# A minibinder and a UPF0102 protein, side chain by side chain

The starting design was a helical minibinder of 64 residues, resting two of its helices against UPF0102 protein G4O08_08545 from an Anaerolineae bacterium.

Target sequence: MSRARRKMGMWGEKVAAAYLAERGYEILERNVRNAEGELDIVAKQGDWIVFVEVKARGSQEFGSPEEALTVSKQDRLRKTAWAYLEERECLDALWRIDVVAIEGTQAGGVDRLEHYEYAVGGGMNP

Starting binder: SNLTPKERALELIEQIVDGDPKDRLANKRELARVLKENPQLEGELSRVDMSPEHFAVFRNALVQ

The two are predicted to dock like this:
Amino acid sequence: MSRARRKMGMWGEKVAAAYLAERGYEILERNVRNAEGELDIVAKQGDWIVFVEVKARGSQEFGSPEEALTVSKQDRLRKTAWAYLEERECLDALWRIDVVAIEGTQAGGVDRLEHYEYAVGGGMNP
Amino acid sequence: SNLTPKERALELIEQIVDGDPKDRLANKRELARVLKENPQLEGELSRVDMSPEHFAVFRNALVQ
């Protein structure tokens, strides 16, 4: 992964975390890894543990950041989230996976931000 | 009870979302068991009109 791509990813996660915090989410962890994969942001909203996948793009990049996750990626995210809950003994929690999609740059700021609740397992078309 | 497996799964989904949180883990485990024993339910339940909360509980149970 290029240095520019890493910086875009890091910037996107900071933007997403701030957005969620402003809307009353409690940010529990960032950049979590386990045997199944990686989780960008783990947050809490009421009784729900909310796993947030962050997709960030510069405004000149091809395609849109909210492009649908593949079935394989969705399955991996669910397995990674499950492993997280098991490791922290939170299997009784309600949980979901959201997407936050961001267009913009660190220098130019946010051009567009969309928050898709239940983006995985919550009715996104297969 | 006299519930079909589909009716049982729907009852469990409802209890996980809206019922007593103290029963949630046991209900989640039972839901996972019902879905594993009745693999046709994945297709059938995917066609039921559910809230996003209820649908997430259903889909998450397939991971367990």

From binder helix 2, Arg24, Leu25 and Lys28 met the target's Leu91 to Leu94 loop, with Arg24 also forming a salt bridge to target Asp47. Helix 4 ran from the target's Trp48 and Tyr118, past its glycines 121 to 123 and Trp95, to the target helix bearing Arg78, Lys79 and Trp82. All structures and binding outcomes here were computed, and none was measured.

Each variant was built from the best design so far, the incumbent, and its mutations were carried forward only if it did better.

## Along helix 4

Carrying Glu53Met, the binder was predicted to attach less firmly. Glutamate and methionine both lay against target Trp48 and Tyr118, so the contacts did not explain the decline.

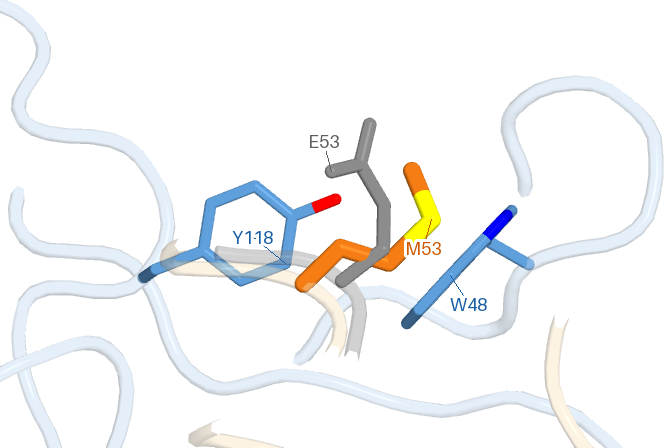
Glu53Met beside Trp48 and Tyr118, with the old side chain gray, the new one orange and target residues blue. Here and below, any dashes link polar atoms that lie close in one sampled model; the description keeps to bonds found in a majority of the models.

Judged against the incumbent, Asn38His with Phe55Arg left predicted binding about the same. Binder position 38 had no lasting hold on the target either way. Phe55 had stretched along target Gly121 to Gly123, whereas arginine met only Gly122. Neither mutation was kept.

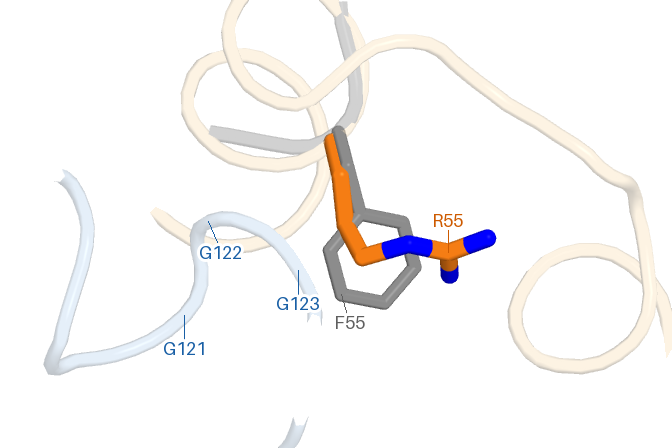
Phe55Arg beside target Gly121, Gly122 and Gly123.

The Arg59Gln variant was modelled as the stronger binder and became the incumbent. Binder Arg59 had placed a positive charge close to target Arg78. Glutamine kept the contact with target Gly121 and hydrogen-bonded to Arg78, probably turning a repulsion into an attraction.

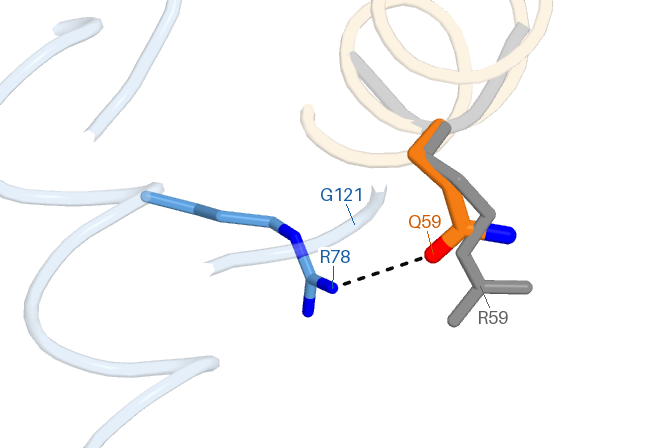
Arg59Gln with target Arg78 and Gly121.

## The Leu91 loop and the Tyr118 patch

Lys28Phe was flagged for a large predicted loss of affinity. The lysine had hydrogen-bonded to the backbone of target Leu91 and Ala93, which a phenyl ring cannot do. Phenylalanine leaned on target Trp82 instead. Elsewhere, binder Arg47 reached Gly122 and binder Gln64 hydrogen-bonded to Trp82, while binder Val63 left Lys79. The new contacts apparently could not replace the backbone bonds.

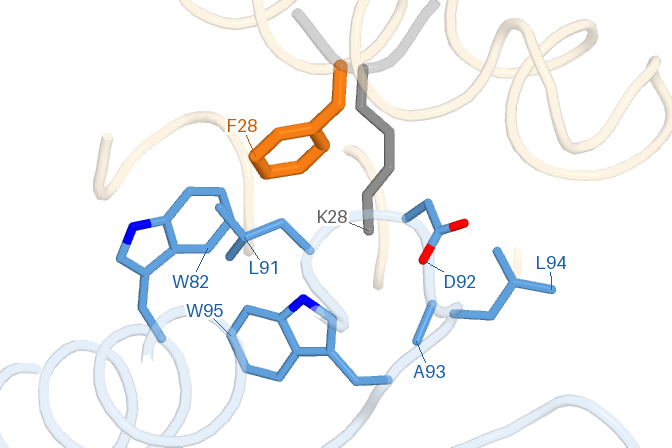
Lys28Phe with target Trp82 and Leu91 through Trp95.

In the variant combining Arg24Tyr, Pro52Tyr and Ala56Ser, computed binding was far weaker than in the incumbent. Arg24 had paired with target Asp47 and touched Asp92 and Leu94, while binder Pro52 and Ala56 sat against target Tyr118. The variant could not be placed reliably, leaving its contacts and each mutation's share unknown.

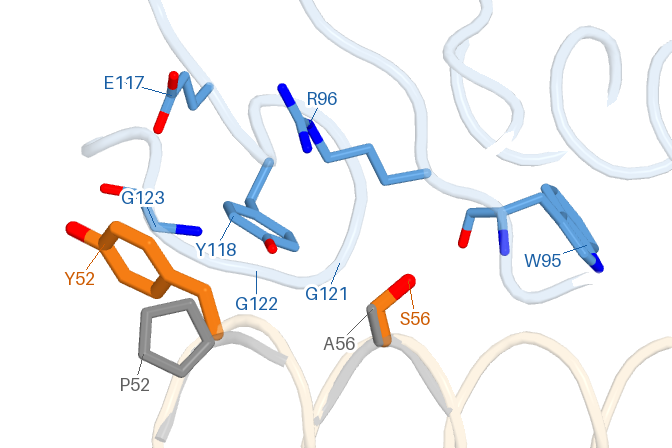
Pro52Tyr and Ala56Ser laid onto the incumbent's pose, near target Trp95, Tyr118 and Gly121.

Leu25Pro, Lys28Glu and Glu53Lys were made together, and the predicted outcome was a steep decline. Again no dependable pose emerged. Proline may have distorted helix 2 where leucine had met target Leu91 and Asp92, and glutamate cannot donate lysine's hydrogen bonds, but neither effect was isolated.

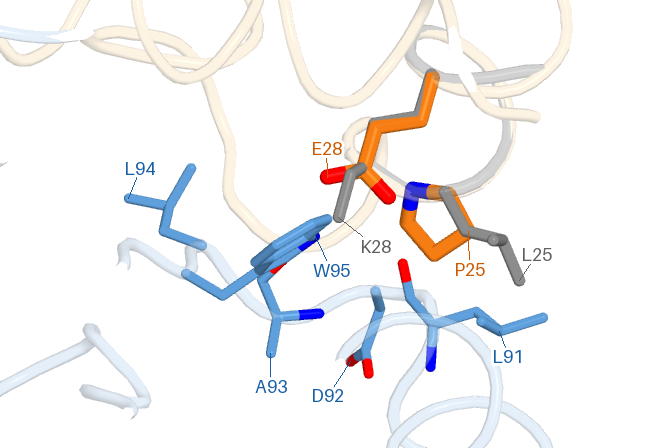
Lys28Glu and Leu25Pro laid onto the incumbent's pose, beside target Leu91 through Trp95.

## Around the glycine loop and Arg78

With Glu53Lys and Phe55Arg, the binder was expected to hold on more firmly, and both were kept. Lys53 retained the contacts with target Trp48 and Tyr118, while Arg55 only grazed Gly121, where phenylalanine had covered Gly121 and Gly122. The pair made the binder more positive, but the contacts offered no clear reason for the gain.

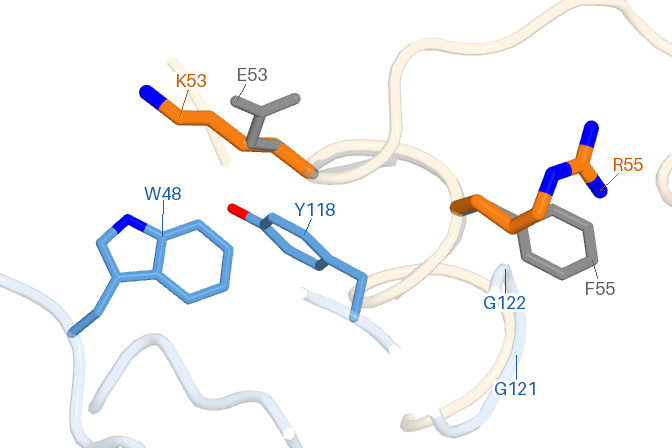
Glu53Lys and Phe55Arg with target Trp48, Tyr118, Gly121 and Gly122.

Relative to the new incumbent, Leu25Pro, Gly43Asp and Gln59Lys greatly diminished predicted binding. Pro25 kept target Asp92 but lost Leu91, and binder position 43 stayed out of the interface. Lys59 gave up the hydrogen bond to target Arg78 and restored a positive charge. Either that or the proline in a helix could have been costly.

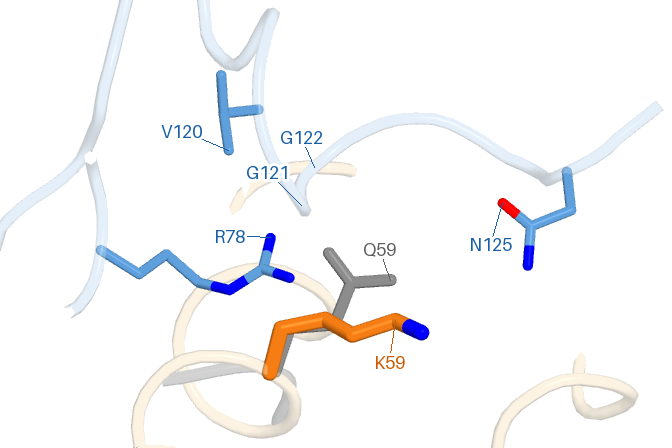
Gln59Lys near target Arg78, Val120 and Gly121.

The variant with Glu14Arg, Ala56Val and Gln59Trp was computed to be the stronger binder and took over as incumbent. Arg14, like the glutamate before it, made no regular target contact. Val56 reached target Trp48 and Gly121 in addition to alanine's Tyr118. Trp59 traded glutamine's hydrogen bond for packing against target Arg78, still touching Gly121. Aromatic rings suit arginine's flat, charged end, so fuller packing plausibly helped, though no single mutation could be credited.

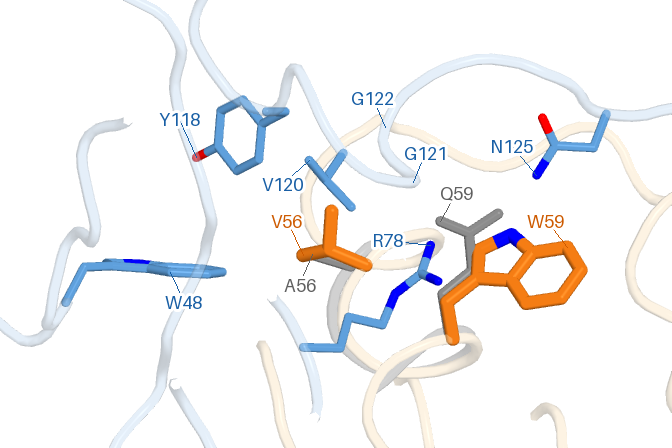
Ala56Val and Gln59Trp among target Trp48, Arg78, Tyr118 and Gly121.

Arg55Phe, Val56Ala and Trp59Arg together were flagged for a large drop in predicted affinity. All restored starting residues. Phe55 lost target Gly122, Ala56 retained only target Tyr118, and Arg59 again faced the like charge of target Arg78. Binder Val63 also slipped off Lys79. Thinner packing and renewed repulsion were likely causes.

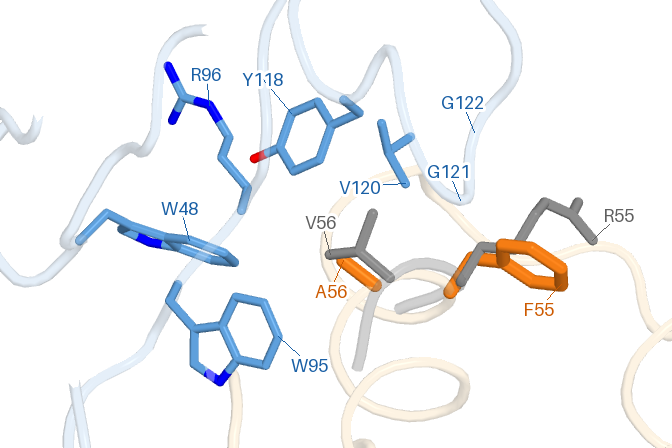
Val56Ala and Arg55Phe near target Trp48, Tyr118, Gly121 and Gly122.

In the Asp49Trp variant, modelled binding was about as strong as in the incumbent. Tryptophan reached from a binder loop to target Met124, where aspartate had found no steady partner. The extra contact brought no evident benefit, and Asp49 stayed.

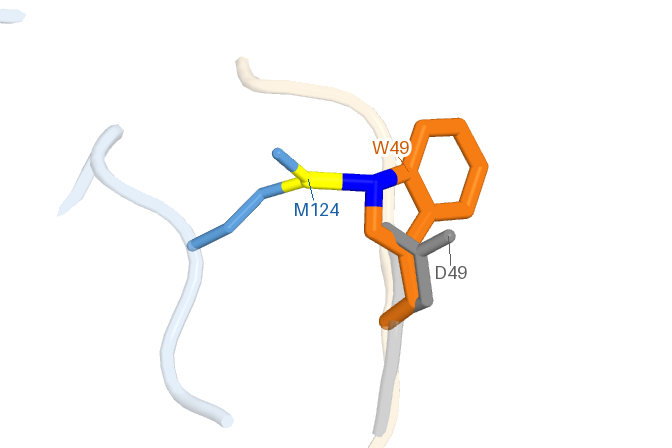
Asp49Trp beside target Met124.

## Across both contact helices

The binder received Arg24Phe, Arg55Lys and Asn60Gln, and predicted binding fell sharply. Phe24 kept target Leu94 but lost Asp92, including the backbone hydrogen bond. Lys55 touched only target Gly122, while Gln60 preserved the bond to the backbone of target Trp95. Binder Trp59 gained Val120, but Val56 lost target Trp48 and Val63 lost target Lys79 and Trp82, suggesting a disturbance across both helices.

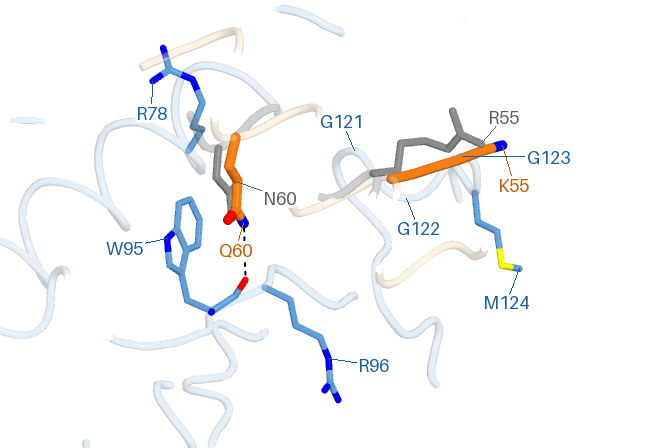
Arg55Lys and Asn60Gln near target Trp95, Gly121 and Gly122.

Carrying Ile16Phe, Arg24Tyr and Val56Glu, the binder was predicted to attach far less firmly. Its position on the target was too uncertain to read contacts from. Ile16 had only brushed target Leu94. Losing Arg24's hydrogen bond, or pushing a charge against target Trp48 and Tyr118, might explain the result.

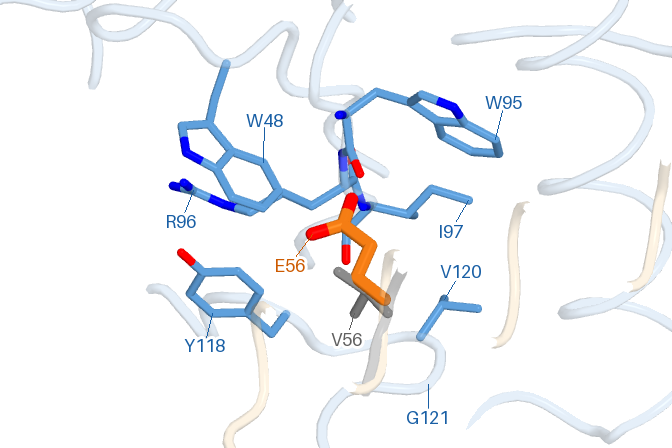
Val56Glu laid onto the incumbent's pose, near target Trp48, Tyr118 and Gly121.

Compared with the incumbent, Asp49Glu with Trp59His reduced computed binding. Neither acidic residue at binder position 49 engaged the target consistently. His59 kept target Gly121 but lost Arg78, and binder Val56 exchanged target Trp48 and Gly121 for Arg96. The smaller ring may have covered this surface less well.

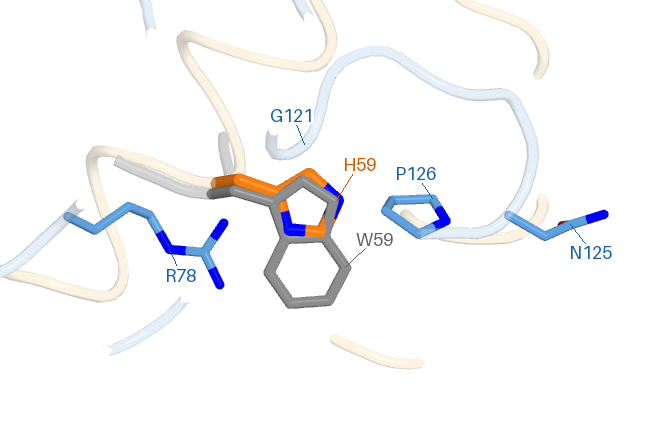
Trp59His with target Arg78, Gly121, Asn125 and Pro126.

The variant pairing Ile16Trp with Val63Trp was modelled as a much weaker binder. Trp16 only skimmed target Asp92 and Leu94, and Trp63 kept target Lys79 and Trp82 but lost Arg78. Although binder Lys28 added packing against Leu91, Arg24 let go of target Asp92 and Leu25 of target Leu91. The added bulk may have shifted how the binder sat.

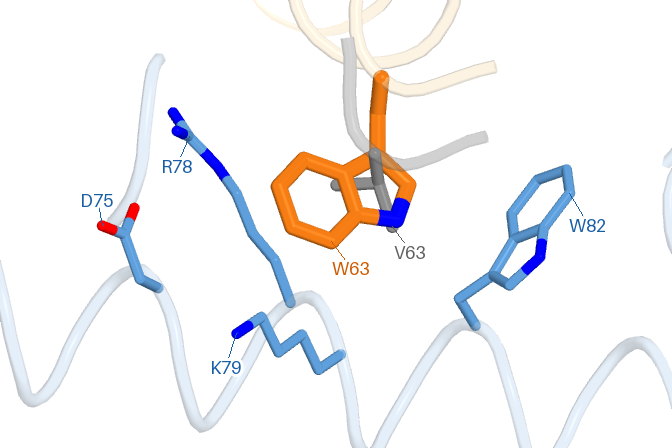
Val63Trp with target Asp75, Arg78, Lys79 and Trp82.

## Beside Asp92 and Tyr118

Leu25Met with Lys28Ile was flagged for a large loss of computed affinity. Both new side chains touched only target Asp92, and lysine's bonds to the Leu91 and Ala93 backbone vanished. Binder Arg24 also lost Asp92, and binder Val63 lost Lys79. As with Lys28Phe, nonpolar contact seemed a poor substitute for hydrogen bonds.

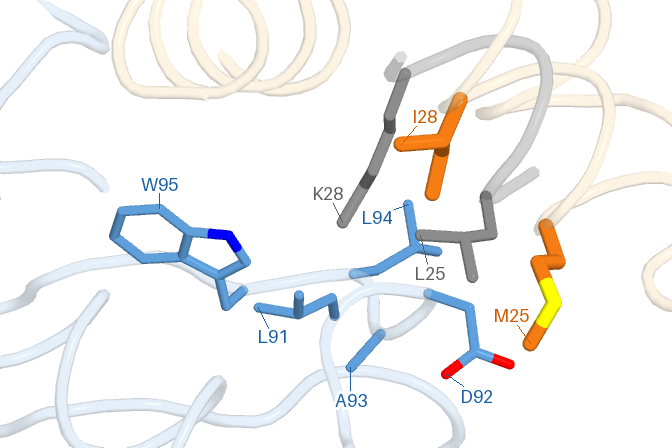
Lys28Ile and Leu25Met beside target Leu91 through Trp95.

In the Pro52Val variant, the predicted hold on the target roughly matched the incumbent's. Valine kept target Tyr118 and added Gly122, while binder Val56 swapped target Trp48 for Arg96. The site appeared to accept either small nonpolar residue, and proline stayed.

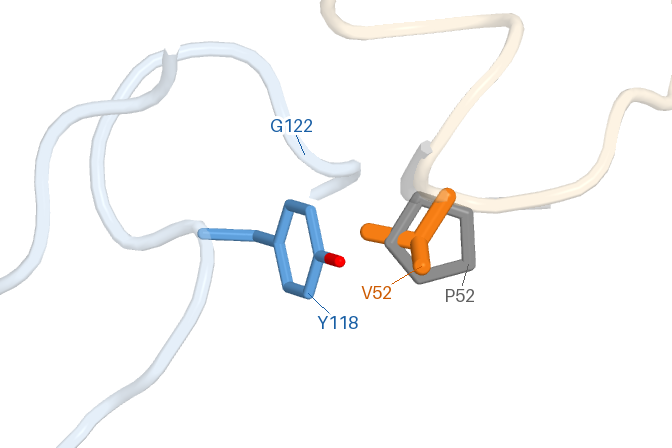
Pro52Val with target Tyr118 and Gly122.

Arg24Leu was made alone, and the computed outcome was a large decline. Leucine still lay against target Asp92 and Leu94 but could not hydrogen-bond to the Asp92 backbone. Binder Val56 again moved from target Trp48 to Arg96, but that shift had been tolerated with Pro52Val, pointing to arginine's bond and charge as the important losses.

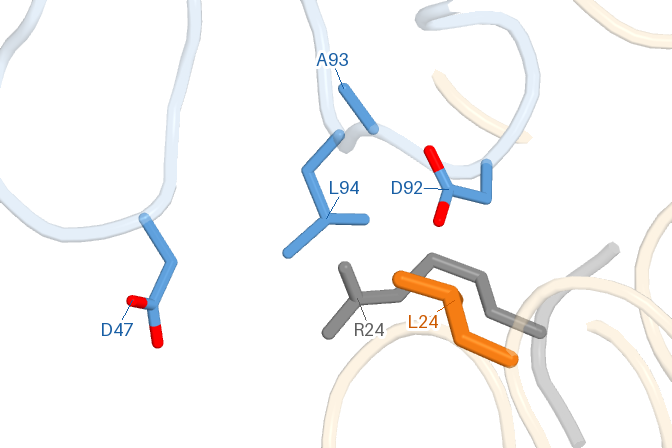
Arg24Leu with target Asp47, Asp92, Ala93 and Leu94.

## The whole interface

The best design carried Glu14Arg, Glu53Lys, Phe55Arg, Ala56Val and Arg59Trp, the last reached by way of glutamine. It was predicted to bind far better than the start, with a confidently modelled interface.

Final binder: SNLTPKERALELIRQIVDGDPKDRLANKRELARVLKENPQLEGELSRVDMSPKHRVVFWNALVQ

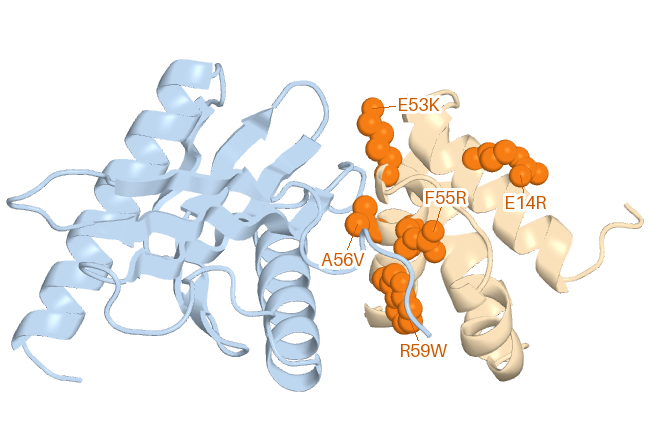
The final complex, with the target pale blue, the binder pale orange and side chains that differ from the start as orange spheres.

On binder helix 2, the predictions favored long, positive hydrogen-bond donors, Arg24 and Lys28, directed at the backbone of target Leu91 to Ala93, with Leu25 packed alongside. A lone nonpolar replacement of either donor was very costly.

On helix 4, they favored a compact nonpolar residue at 56 against target Trp48 and Tyr118, and an uncharged partner for target Arg78 at 59: glutamine helped alone, and tryptophan belonged to the best combination. Binder Lys53 and Arg55 helped as a pair. Asn60 held the target's Trp95 backbone and Val63 sat against the target helix, though neither was tested alone. Binder positions 49 and 52 each tolerated a substitution without gain.

The predictions argued against a positive charge at 59 and methionine at 53. Less certainly, since these came only in combinations, they also disfavored proline at 25, a negative charge at 56 and bulky rings at 16 and 63.